# Tuning a two-helix minibinder against a Copia-like domain from dodder

The target is the Retrotransposon Copia-like N-terminal domain-containing protein from *Cuscuta europaea*, a parasitic plant; the sequence here may be one domain of it.

Target sequence: MIPPRTPLVSSAGTLLTELAQAISHVATNVTNIVTTKLLVVEDYTTWWTQFESFLVSQALLGMVDGSIQVPPTYSIDALNRQTPNPEFSTWLRIDQTIRSWLFATLSRDVLIDVRDLKHSYEMWEQLESRFMSVSLA

The binder is a 68-residue minibinder whose two helices both lie against the target.

Starting binder: SLYELLLDISGYAAASTAYQSYQAELQEAEEDGREEDAEDLRDIIEMIEGFLESLQASIEELAEELAQ

Structure prediction before any mutation:
């Protein structure tokens, strides 16, 4: 009588999906560290302090403070063809992860202001510009 | 590498948390008749869905590589 679950997940990935979900529970505790969801200027100092501490714990602060440079997107192979640069692929994966952490900690109104920016350091700079200058009242 | 897989999993779970939060906000906006908010939320949710799909594909690929 209980309707069957409809997990149309590929059978090849079922065990790996279960492992990924378990690791994901542990690895995604960004909201356990960044407990202030950024909505208004009064949130910014607390949110920033928490998020910065999280980035330091991951050794990723350089991704948003400008100290890690964006690698070239492509390299040239021995046949003089453009190929994906593995350094860029790794950098982009980290950058996208930080964007996801930001998505989880920003309110809708704040996210709308930064969602079209390509990289986490651009989002970080925009948030600083928006919220630091307003707090000077 | 295992590091890359863990990063993708972390990104997926954070994006999934955001997805669930914005879905709840969308339901509330629709119930309240706040249509402009609801349209903004639908756009955000669509963006996050694409992001989740990309991350899931990457996670499955990396997990298969590490299982070999």

Every structure and every outcome below is computed: models generate the interfaces, and scoring those interfaces yields the predicted effects on binding. Nothing here is measured.

The target site is mostly helical, with a few loop residues at its edges. It offers greasy patches (L19, I23, L60, I94, L111, I112), two aromatic residues (W101, F103) and several positive charges (K37, R93, R108, R115). In the starting model, binder helix 1 sets E4 and D8 against the target's R93, I9 against I23, S10 against W101, and Y22 and E25 near R108. Binder helix 2 adds D37, L41 and I44 around R108, then M47 and F51 around F103.

Each round applies one or two swaps to the current lead, the best design so far. An edit is written as old residue, position, new residue. Pause after the old contacts and guess what follows.

## Round 1: I9→D + I44→Y

In the starting design, I9 on helix 1 packs against the target's I23, and I44 on helix 2 packs against R108 and I112. The swaps put an acid at the first position and a larger, ring-bearing residue at the second.

As long as I9→D + I44→Y is included, the binder is predicted to underperform the current lead by a wide margin. The model finds no placement it can trust, so there are no new contacts to read. A charge facing greasy I23 is a plausible cause, but the pair can't be separated here. The start remains the lead.

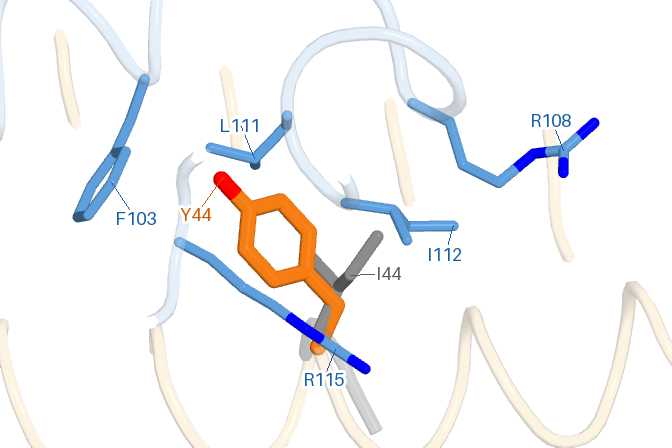
Close-up of I44→Y laid onto the earlier design's pose, with the old side chain gray, the new one orange, and target residues F103, R108, L111, I112 and R115 blue. These views use one predicted model apiece and draw its polar contacts as dashes; the text counts only contacts that most of the models share.

## Round 2: E4→R + A67→M

E4, near the start of helix 1, hydrogen-bonds to the target's T90 and forms a salt bridge with R93. A67, near the binder's end, has no steady target contact.

Bearing the E4→R + A67→M substitutions, the binder is predicted to bind the target less strongly. R4 still packs against T90 but loses R93, and D8 loses its own salt bridge there. E61 picks up a bridge to R93, and M67 still touches nothing steadily. Like charges at R4 and R93 probably repel, though the swaps came together. The lead is unchanged.

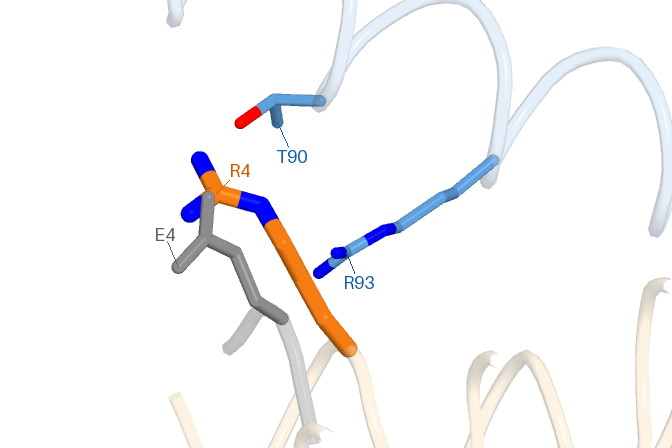
Close-up of E4→R, with target residues T90 and R93.

## Round 3: I44→D

I44 returns, this time alone. It packs against the target's R108 and I112, and the swap replaces its greasy side chain with a short acid.

All told, the I44→D variant is predicted to bind the target far more weakly. Again the model offers no reliable pose. An acid might seem welcome beside R108, but the likely cost is putting a charge where a greasy side chain had met I112. The lead stays put.

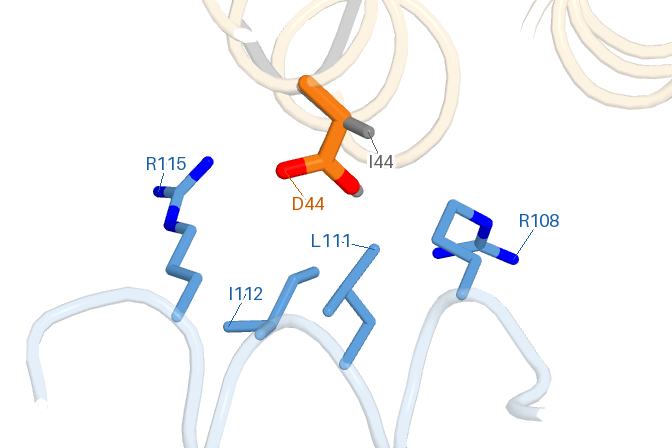
Close-up of I44→D laid onto the earlier design's pose, with target residues R108, L111, I112 and R115.

## Round 4: A63→V

A63, late in helix 2, makes only a glancing contact with the target's L16. Valine is slightly larger and just as greasy.

As long as A63→V is included, the binder is expected to track the current lead closely. V63 gains no steady contact, while E4 loses its hydrogen bond to T90 and L7 its packing on T97. Position 63 probably sits too far out for a little extra bulk to matter. The swap isn't carried forward.

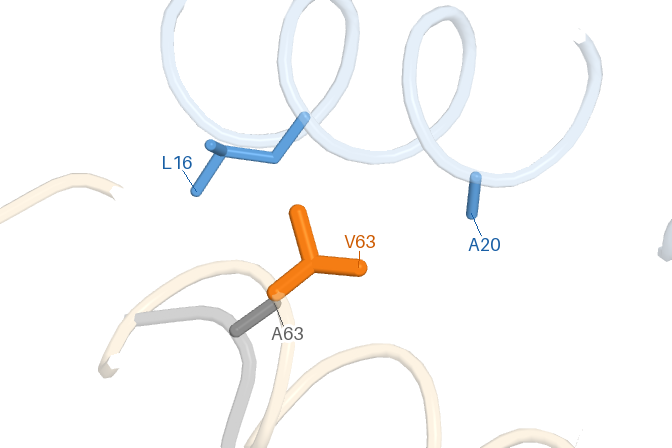
Close-up of A63→V, with target residues L16 and A20.

## Round 5: D40→F

D40, on helix 2, packs against the target's I112. Phenylalanine trades its negative charge for a large aromatic ring.

Bearing the D40→F substitution, the binder is predicted to bind the target less strongly, even though F40 touches more: R108, L111, I112 and R115. D43 also gains a salt bridge with R115. At the other end of the interface, however, E4 and D8 lose their contacts with R93. The local gain may not repay that distant loss, and the lead holds.

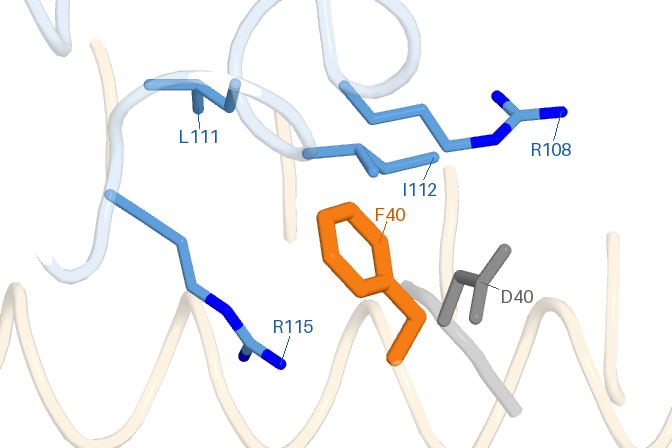
Close-up of D40→F, with target residues R108, L111, I112 and R115.

## Round 6: A18→I

A18, in the middle of helix 1, packs against the target's F103. Isoleucine keeps the greasy character and adds bulk.

All told, the A18→I variant is predicted to bind the target more weakly. I18 makes only slight contact with F103 and A104, and nearby S21 and Y22 lose their hydrogen bonds to K37 and to the backbone of L106. The larger side chain probably doesn't fit in the space alanine filled. The lead keeps A18.

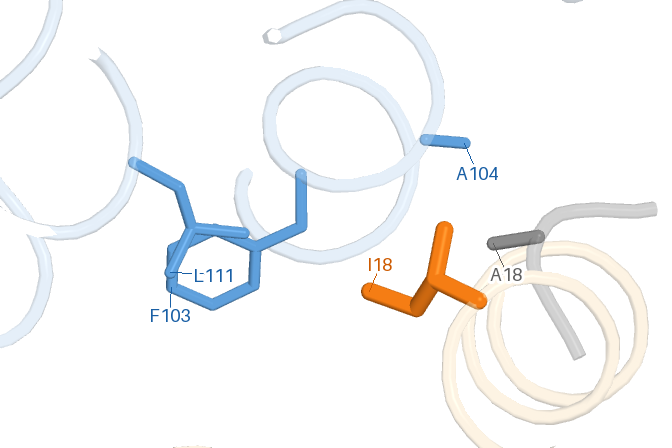
Close-up of A18→I, with target residues F103, A104 and L111.

## Round 7: E25→R + A63→S

E25, toward the end of helix 1, forms a salt bridge with the target's R108. A63 grazes L16. The swaps reverse the charge at 25 and place a small polar residue at 63.

As long as E25→R + A63→S is included, the binder is predicted to underperform the current lead by a wide margin. No dependable pose emerges. Arginine facing R108 would replace attraction with repulsion, which makes position 25 the likelier culprit, but this round doesn't isolate it. The lead is unchanged.

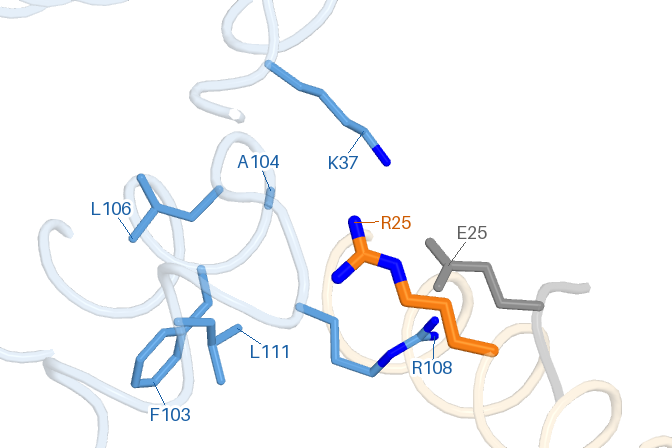
Close-up of E25→R, with target residues K37, F103, A104, L106, R108 and L111.

## Round 8: I9→Y + I44→W

Both positions from the first round come back. I9 still packs against the target's I23, and I44 against R108 and I112. Each now receives a large aromatic side chain.

Bearing the I9→Y + I44→W substitutions, the binder is predicted to bind the target much less strongly, and the model can't settle on an interface. Too much bulk in close quarters is a reasonable inference, but it can't yet be assigned to either position. The lead survives.

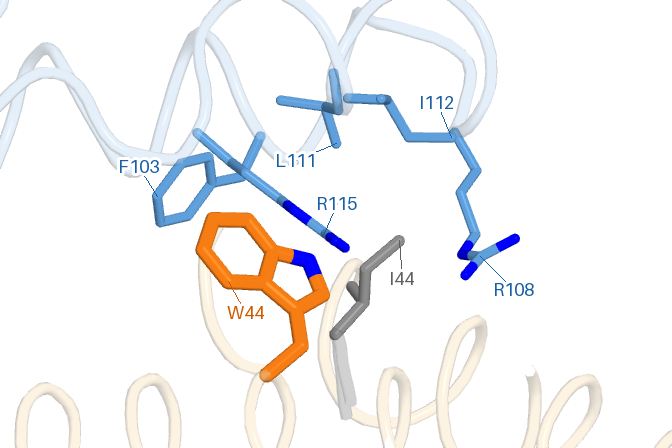
Close-up of I44→W, with target residues F103, R108, L111, I112 and R115.

## Round 9: S10→I + D43→Y

S10, on helix 1, hydrogen-bonds to the target's W101 and packs against it. D43, on helix 2, lies at the edge of R115's reach. One swap gives up a hydroxyl, the other a negative charge.

All told, the S10→I + D43→Y variant is predicted to bind the target more weakly. I10 packs on V26 and W101, and Y43 packs on R115, so both make contact. The hydrogen bond to W101 is gone, and L7 loses T97. Lost polar pairing may outweigh the added packing, though the two swaps can't be told apart. The lead stays.

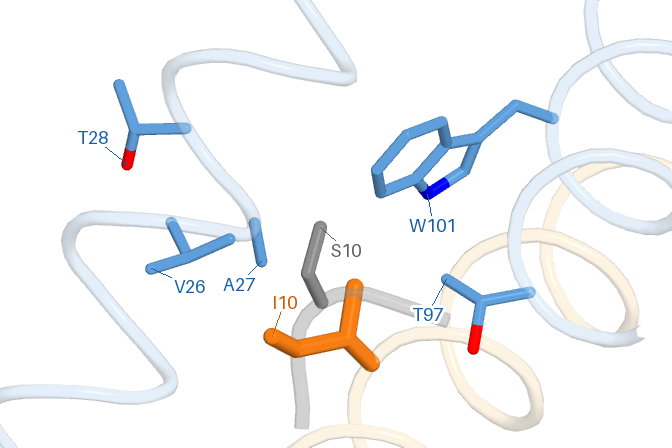
Close-up of S10→I, with target residues V26, A27, T28, T97 and W101.

## Round 10: I44→W

Here tryptophan at 44 is tried without a partner. The isoleucine it replaces packs against the target's R108 and I112.

As long as I44→W is included, the binder is expected to underperform the current lead. W44 moves to L111 and R115, D40 loses I112, and E4 and L7 lose T90 and T97. The ring is probably too big to keep the original packing. The drop is smaller than in round 8, which suggests that I9→Y, alone or in combination, did further harm there. I44 is kept.

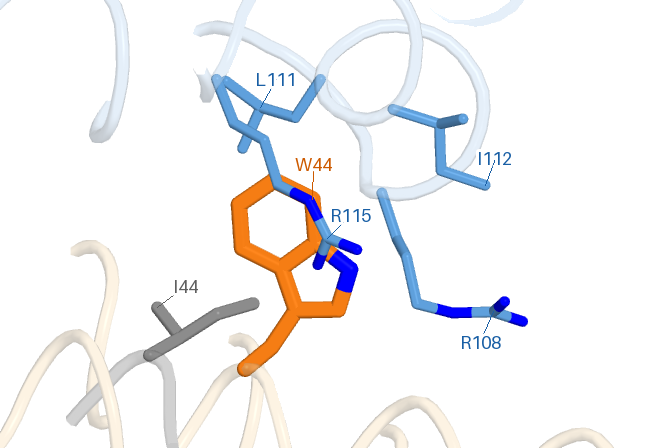
Close-up of I44→W, with target residues R108, L111, I112 and R115.

## Round 11: M47→Q

M47, on helix 2, packs against the target's F103 and R115. Glutamine is of similar length but carries a polar amide.

Bearing the M47→Q substitution, the binder is predicted to bind the target more strongly. Q47 keeps both neighbors and adds hydrogen bonds to R115, including its backbone. D43 gains a salt bridge with R115, while E4 and D8 lose packing on R93. The likely benefit is polar pairing gained without giving up contact. M47→Q is carried forward in the new lead.

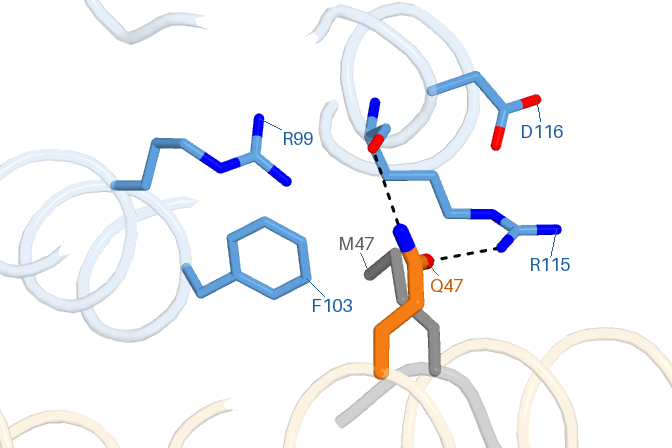
Close-up of M47→Q, with target residues R99, F103, R115 and D116.

## Round 12: L55→H

L55, further along helix 2, lightly touches the target's Q96, T97 and S100, a largely polar group. Histidine is polar and can hydrogen-bond.

All told, the L55→H variant is predicted to bind the target more strongly. H55 packs on Q96 and T97 and hydrogen-bonds to S100, though S54 loses its hydrogen bond to Q96. A polar side chain probably suits these polar neighbors better than leucine. The lead now carries M47→Q and L55→H.

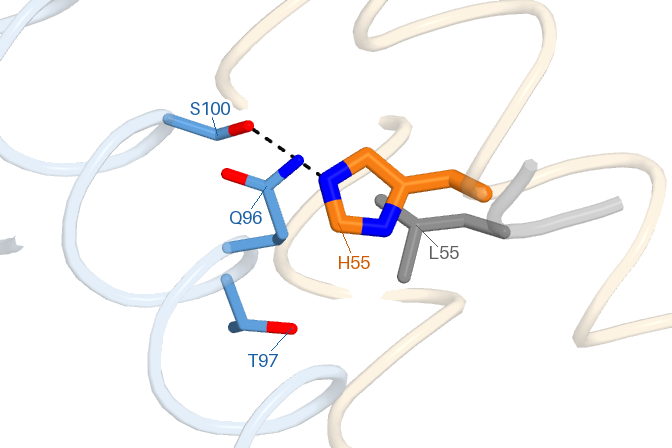
Close-up of L55→H, with target residues Q96, T97 and S100.

## Round 13: A13→Q

A13, on helix 1, just reaches the target's S24. Glutamine is longer and polar.

As long as A13→Q is included, the binder is expected to track the current lead closely. Q13 does gain a hydrogen bond to the backbone of S24, yet the prediction barely moves. One new bond may be offset by the cost of holding a flexible side chain in place. The swap is dropped.

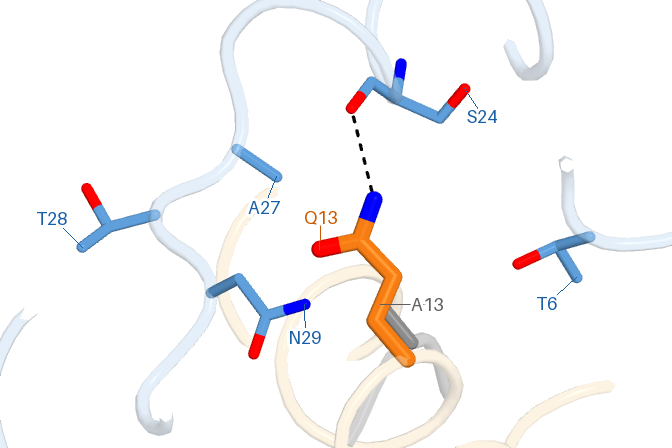
Close-up of A13→Q, with target residues T6, S24, A27, T28 and N29.

## Round 14: A63→E

In the current lead, A63 packs against the target's L16. Glutamate brings length and a negative charge.

Bearing the A63→E substitution, the binder is predicted to bind the target with unchanged strength. E63 touches nothing steadily; elsewhere, L2 packs on L19 and E4 regains a salt bridge with R93. Those changes don't show up as a predicted gain, and the contacts don't explain why. A63 stays.

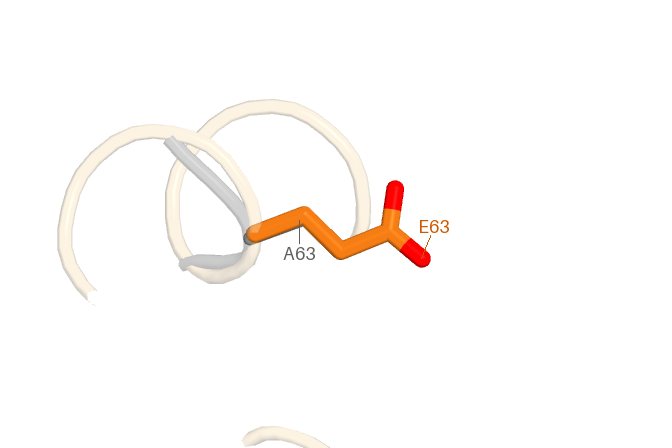
Close-up of A63→E, the old binder laid onto the new pose, with no target residue near enough to draw.

## Round 15: A18→D + F51→Y

A18 now packs against the target's A104, and F51, on helix 2, against R99, S100 and F103. The swaps add a charge at 18 and a hydroxyl at 51.

All told, the A18→D + F51→Y variant is predicted to bind the target far more weakly, with no pose worth reading. A charged side chain in alanine's greasy setting is a likely problem, but the share due to F51→Y is unknown. The lead is untouched.

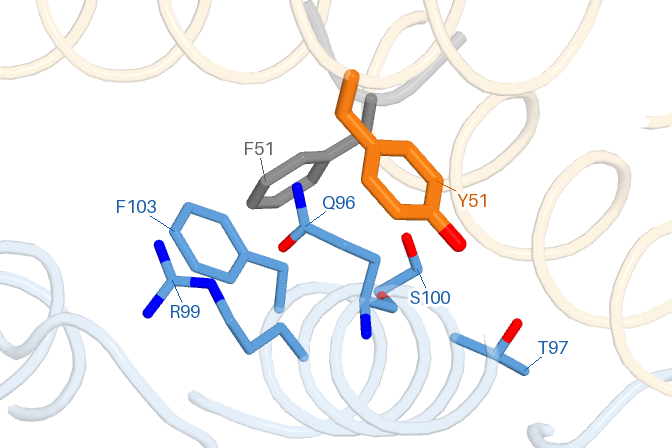
Close-up of F51→Y laid onto the earlier design's pose, with target residues Q96, T97, R99, S100 and F103.

## Round 16: E61→D

E61, on helix 2, forms a salt bridge with the target's R93 in the current lead. Aspartate keeps the charge on a shorter side chain.

As long as E61→D is included, the binder is expected to track the current lead closely. D61 makes no steady contact, probably because it is too short to reach. Losing the bridge costs little in the prediction, so this contact seems dispensable. E61 remains.

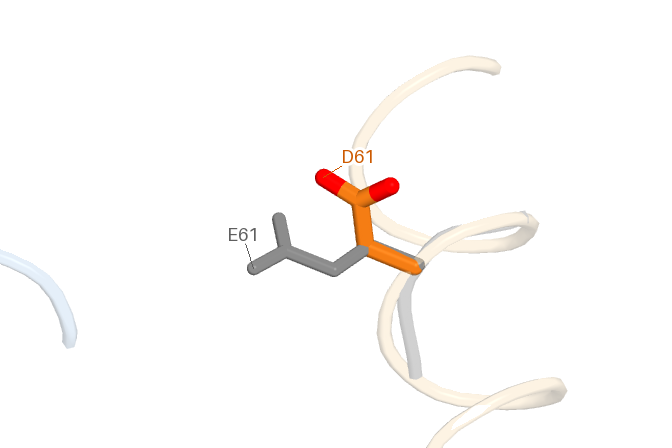
Close-up of E61→D, the old binder laid onto the new pose, with no target residue near enough to draw.

## Round 17: L41→Q + Q56→I

L41, on helix 2, packs against the target's R108; Q56 has no steady target contact. The swaps make 41 polar and 56 greasy.

Bearing the L41→Q + Q56→I substitutions, the binder is predicted to bind the target with unchanged strength. Q41 still packs on R108 and I56 still touches nothing steadily, while E25 loses its salt bridge with R108. Glutamine can probably lie along arginine much as leucine does. Neither swap is kept.

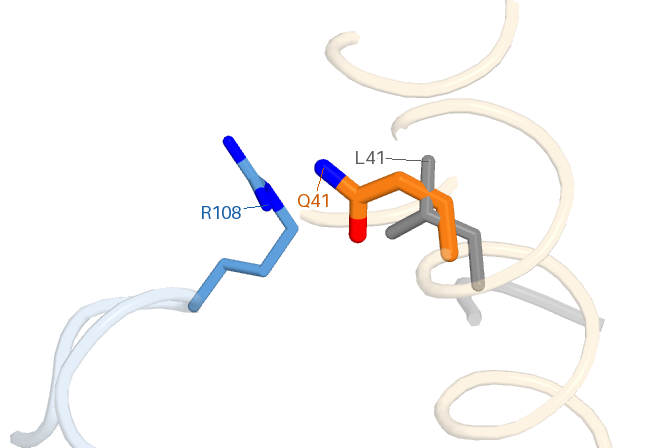
Close-up of L41→Q, with target residue R108.

## Round 18: I48→T

I48, on helix 2, packs against the target's F103. Threonine is smaller and partly polar.

All told, the I48→T variant is predicted to bind the target no differently. T48 still packs on F103, and A18 now joins it there, though E4 loses its hydrogen bond to T90. Threonine's methyl group may supply enough greasy contact. The lead keeps I48.

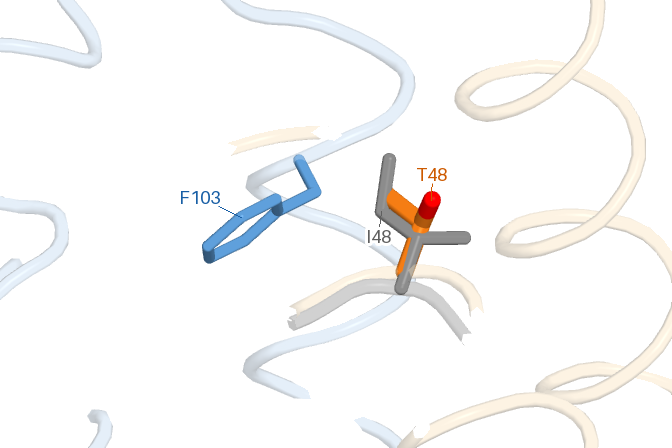
Close-up of I48→T, with target residue F103.

## Round 19: L6→Q + A13→M

L6, on helix 1, packs against the target's I23, and A13 again only just meets S24. The swaps make 6 polar and give 13 a long, greasy side chain.

As long as L6→Q + A13→M is included, the binder is predicted to outbind the current lead. Q6 hydrogen-bonds to Q58, and M13 packs on A27 and N29. L5 takes up packing on I23, I9 reaches A27, and L66 meets L19. Polar pairing at 6 and added reach at 13 are both plausible helps, but neither swap was tried alone. Both enter the lead.

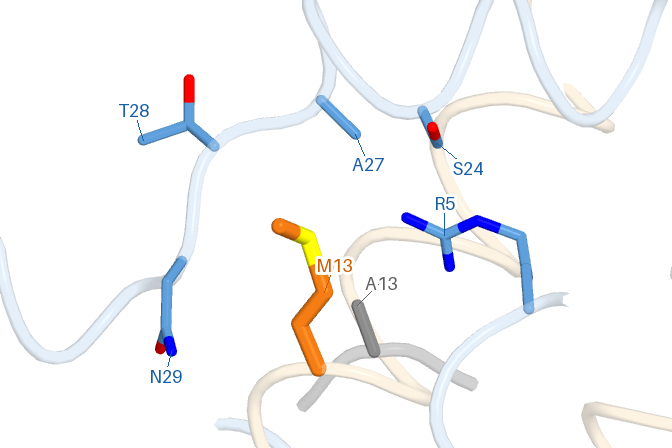
Close-up of A13→M, with target residues R5, S24, A27, T28 and N29.

## The final design

The best design overall is the round 19 variant, which carries L6→Q, A13→M, M47→Q and L55→H. It is predicted to bind far more strongly than the start, and its modelled interface is confident. Whether it binds in reality is unknown.

Final binder: SLYELQLDISGYMAASTAYQSYQAELQEAEEDGREEDAEDLRDIIEQIEGFLESHQASIEELAEELAQ

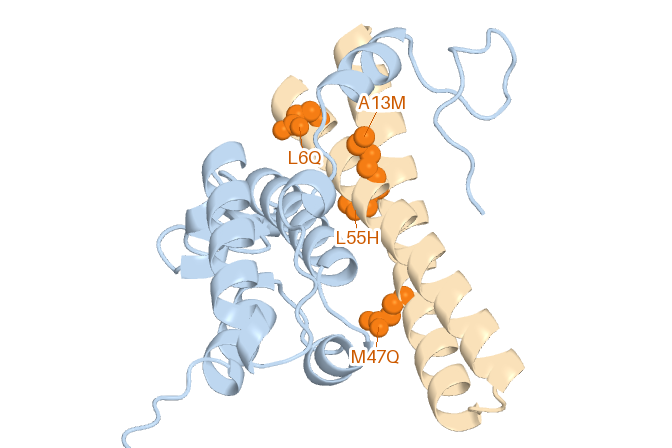
The whole final complex, target pale blue and binder pale orange, with the side chains that differ from the start as orange spheres.

## What this target wants from a binder

The predictions favor a greasy core with fitted sizes. Binder position 44, near the target's R108, L111 and I112, wants isoleucine: aspartate and tryptophan both lose there on their own. Position 9, against I23, also seems to want isoleucine, though its swaps were only tried alongside changes at 44. Position 18 favors small alanine by F103 and A104; isoleucine is predicted to hurt, and aspartate failed in a pair.

Around the target's arginines, the predictions favor keeping the binder's acids. E25 and D37 face R108, and D43 faces R115. Arginine at 4 or 25 did badly, each time with a partner swap, and replacing D40 with phenylalanine lost despite added contacts. Not every acid is critical, since shortening E61 changed little.

Polar side chains pay where they find partners without losing contact. Glutamine at 47, by F103 and R115, and histidine at 55, by Q96, T97 and S100, each helped alone. Glutamine at 6, near Q58, and methionine at 13, near A27 and N29, helped only as a pair, so their separate shares remain open; glutamine at 13 was neutral.

Some positions are forgiving: 63 accepts valine or glutamate, and 48 accepts threonine, with little predicted change. What to avoid is charge in the greasy core, positive charge facing the target's arginines, and bulk where the fit is already close. A new contact isn't a gain in itself: weigh it against what the rest of the interface gives up.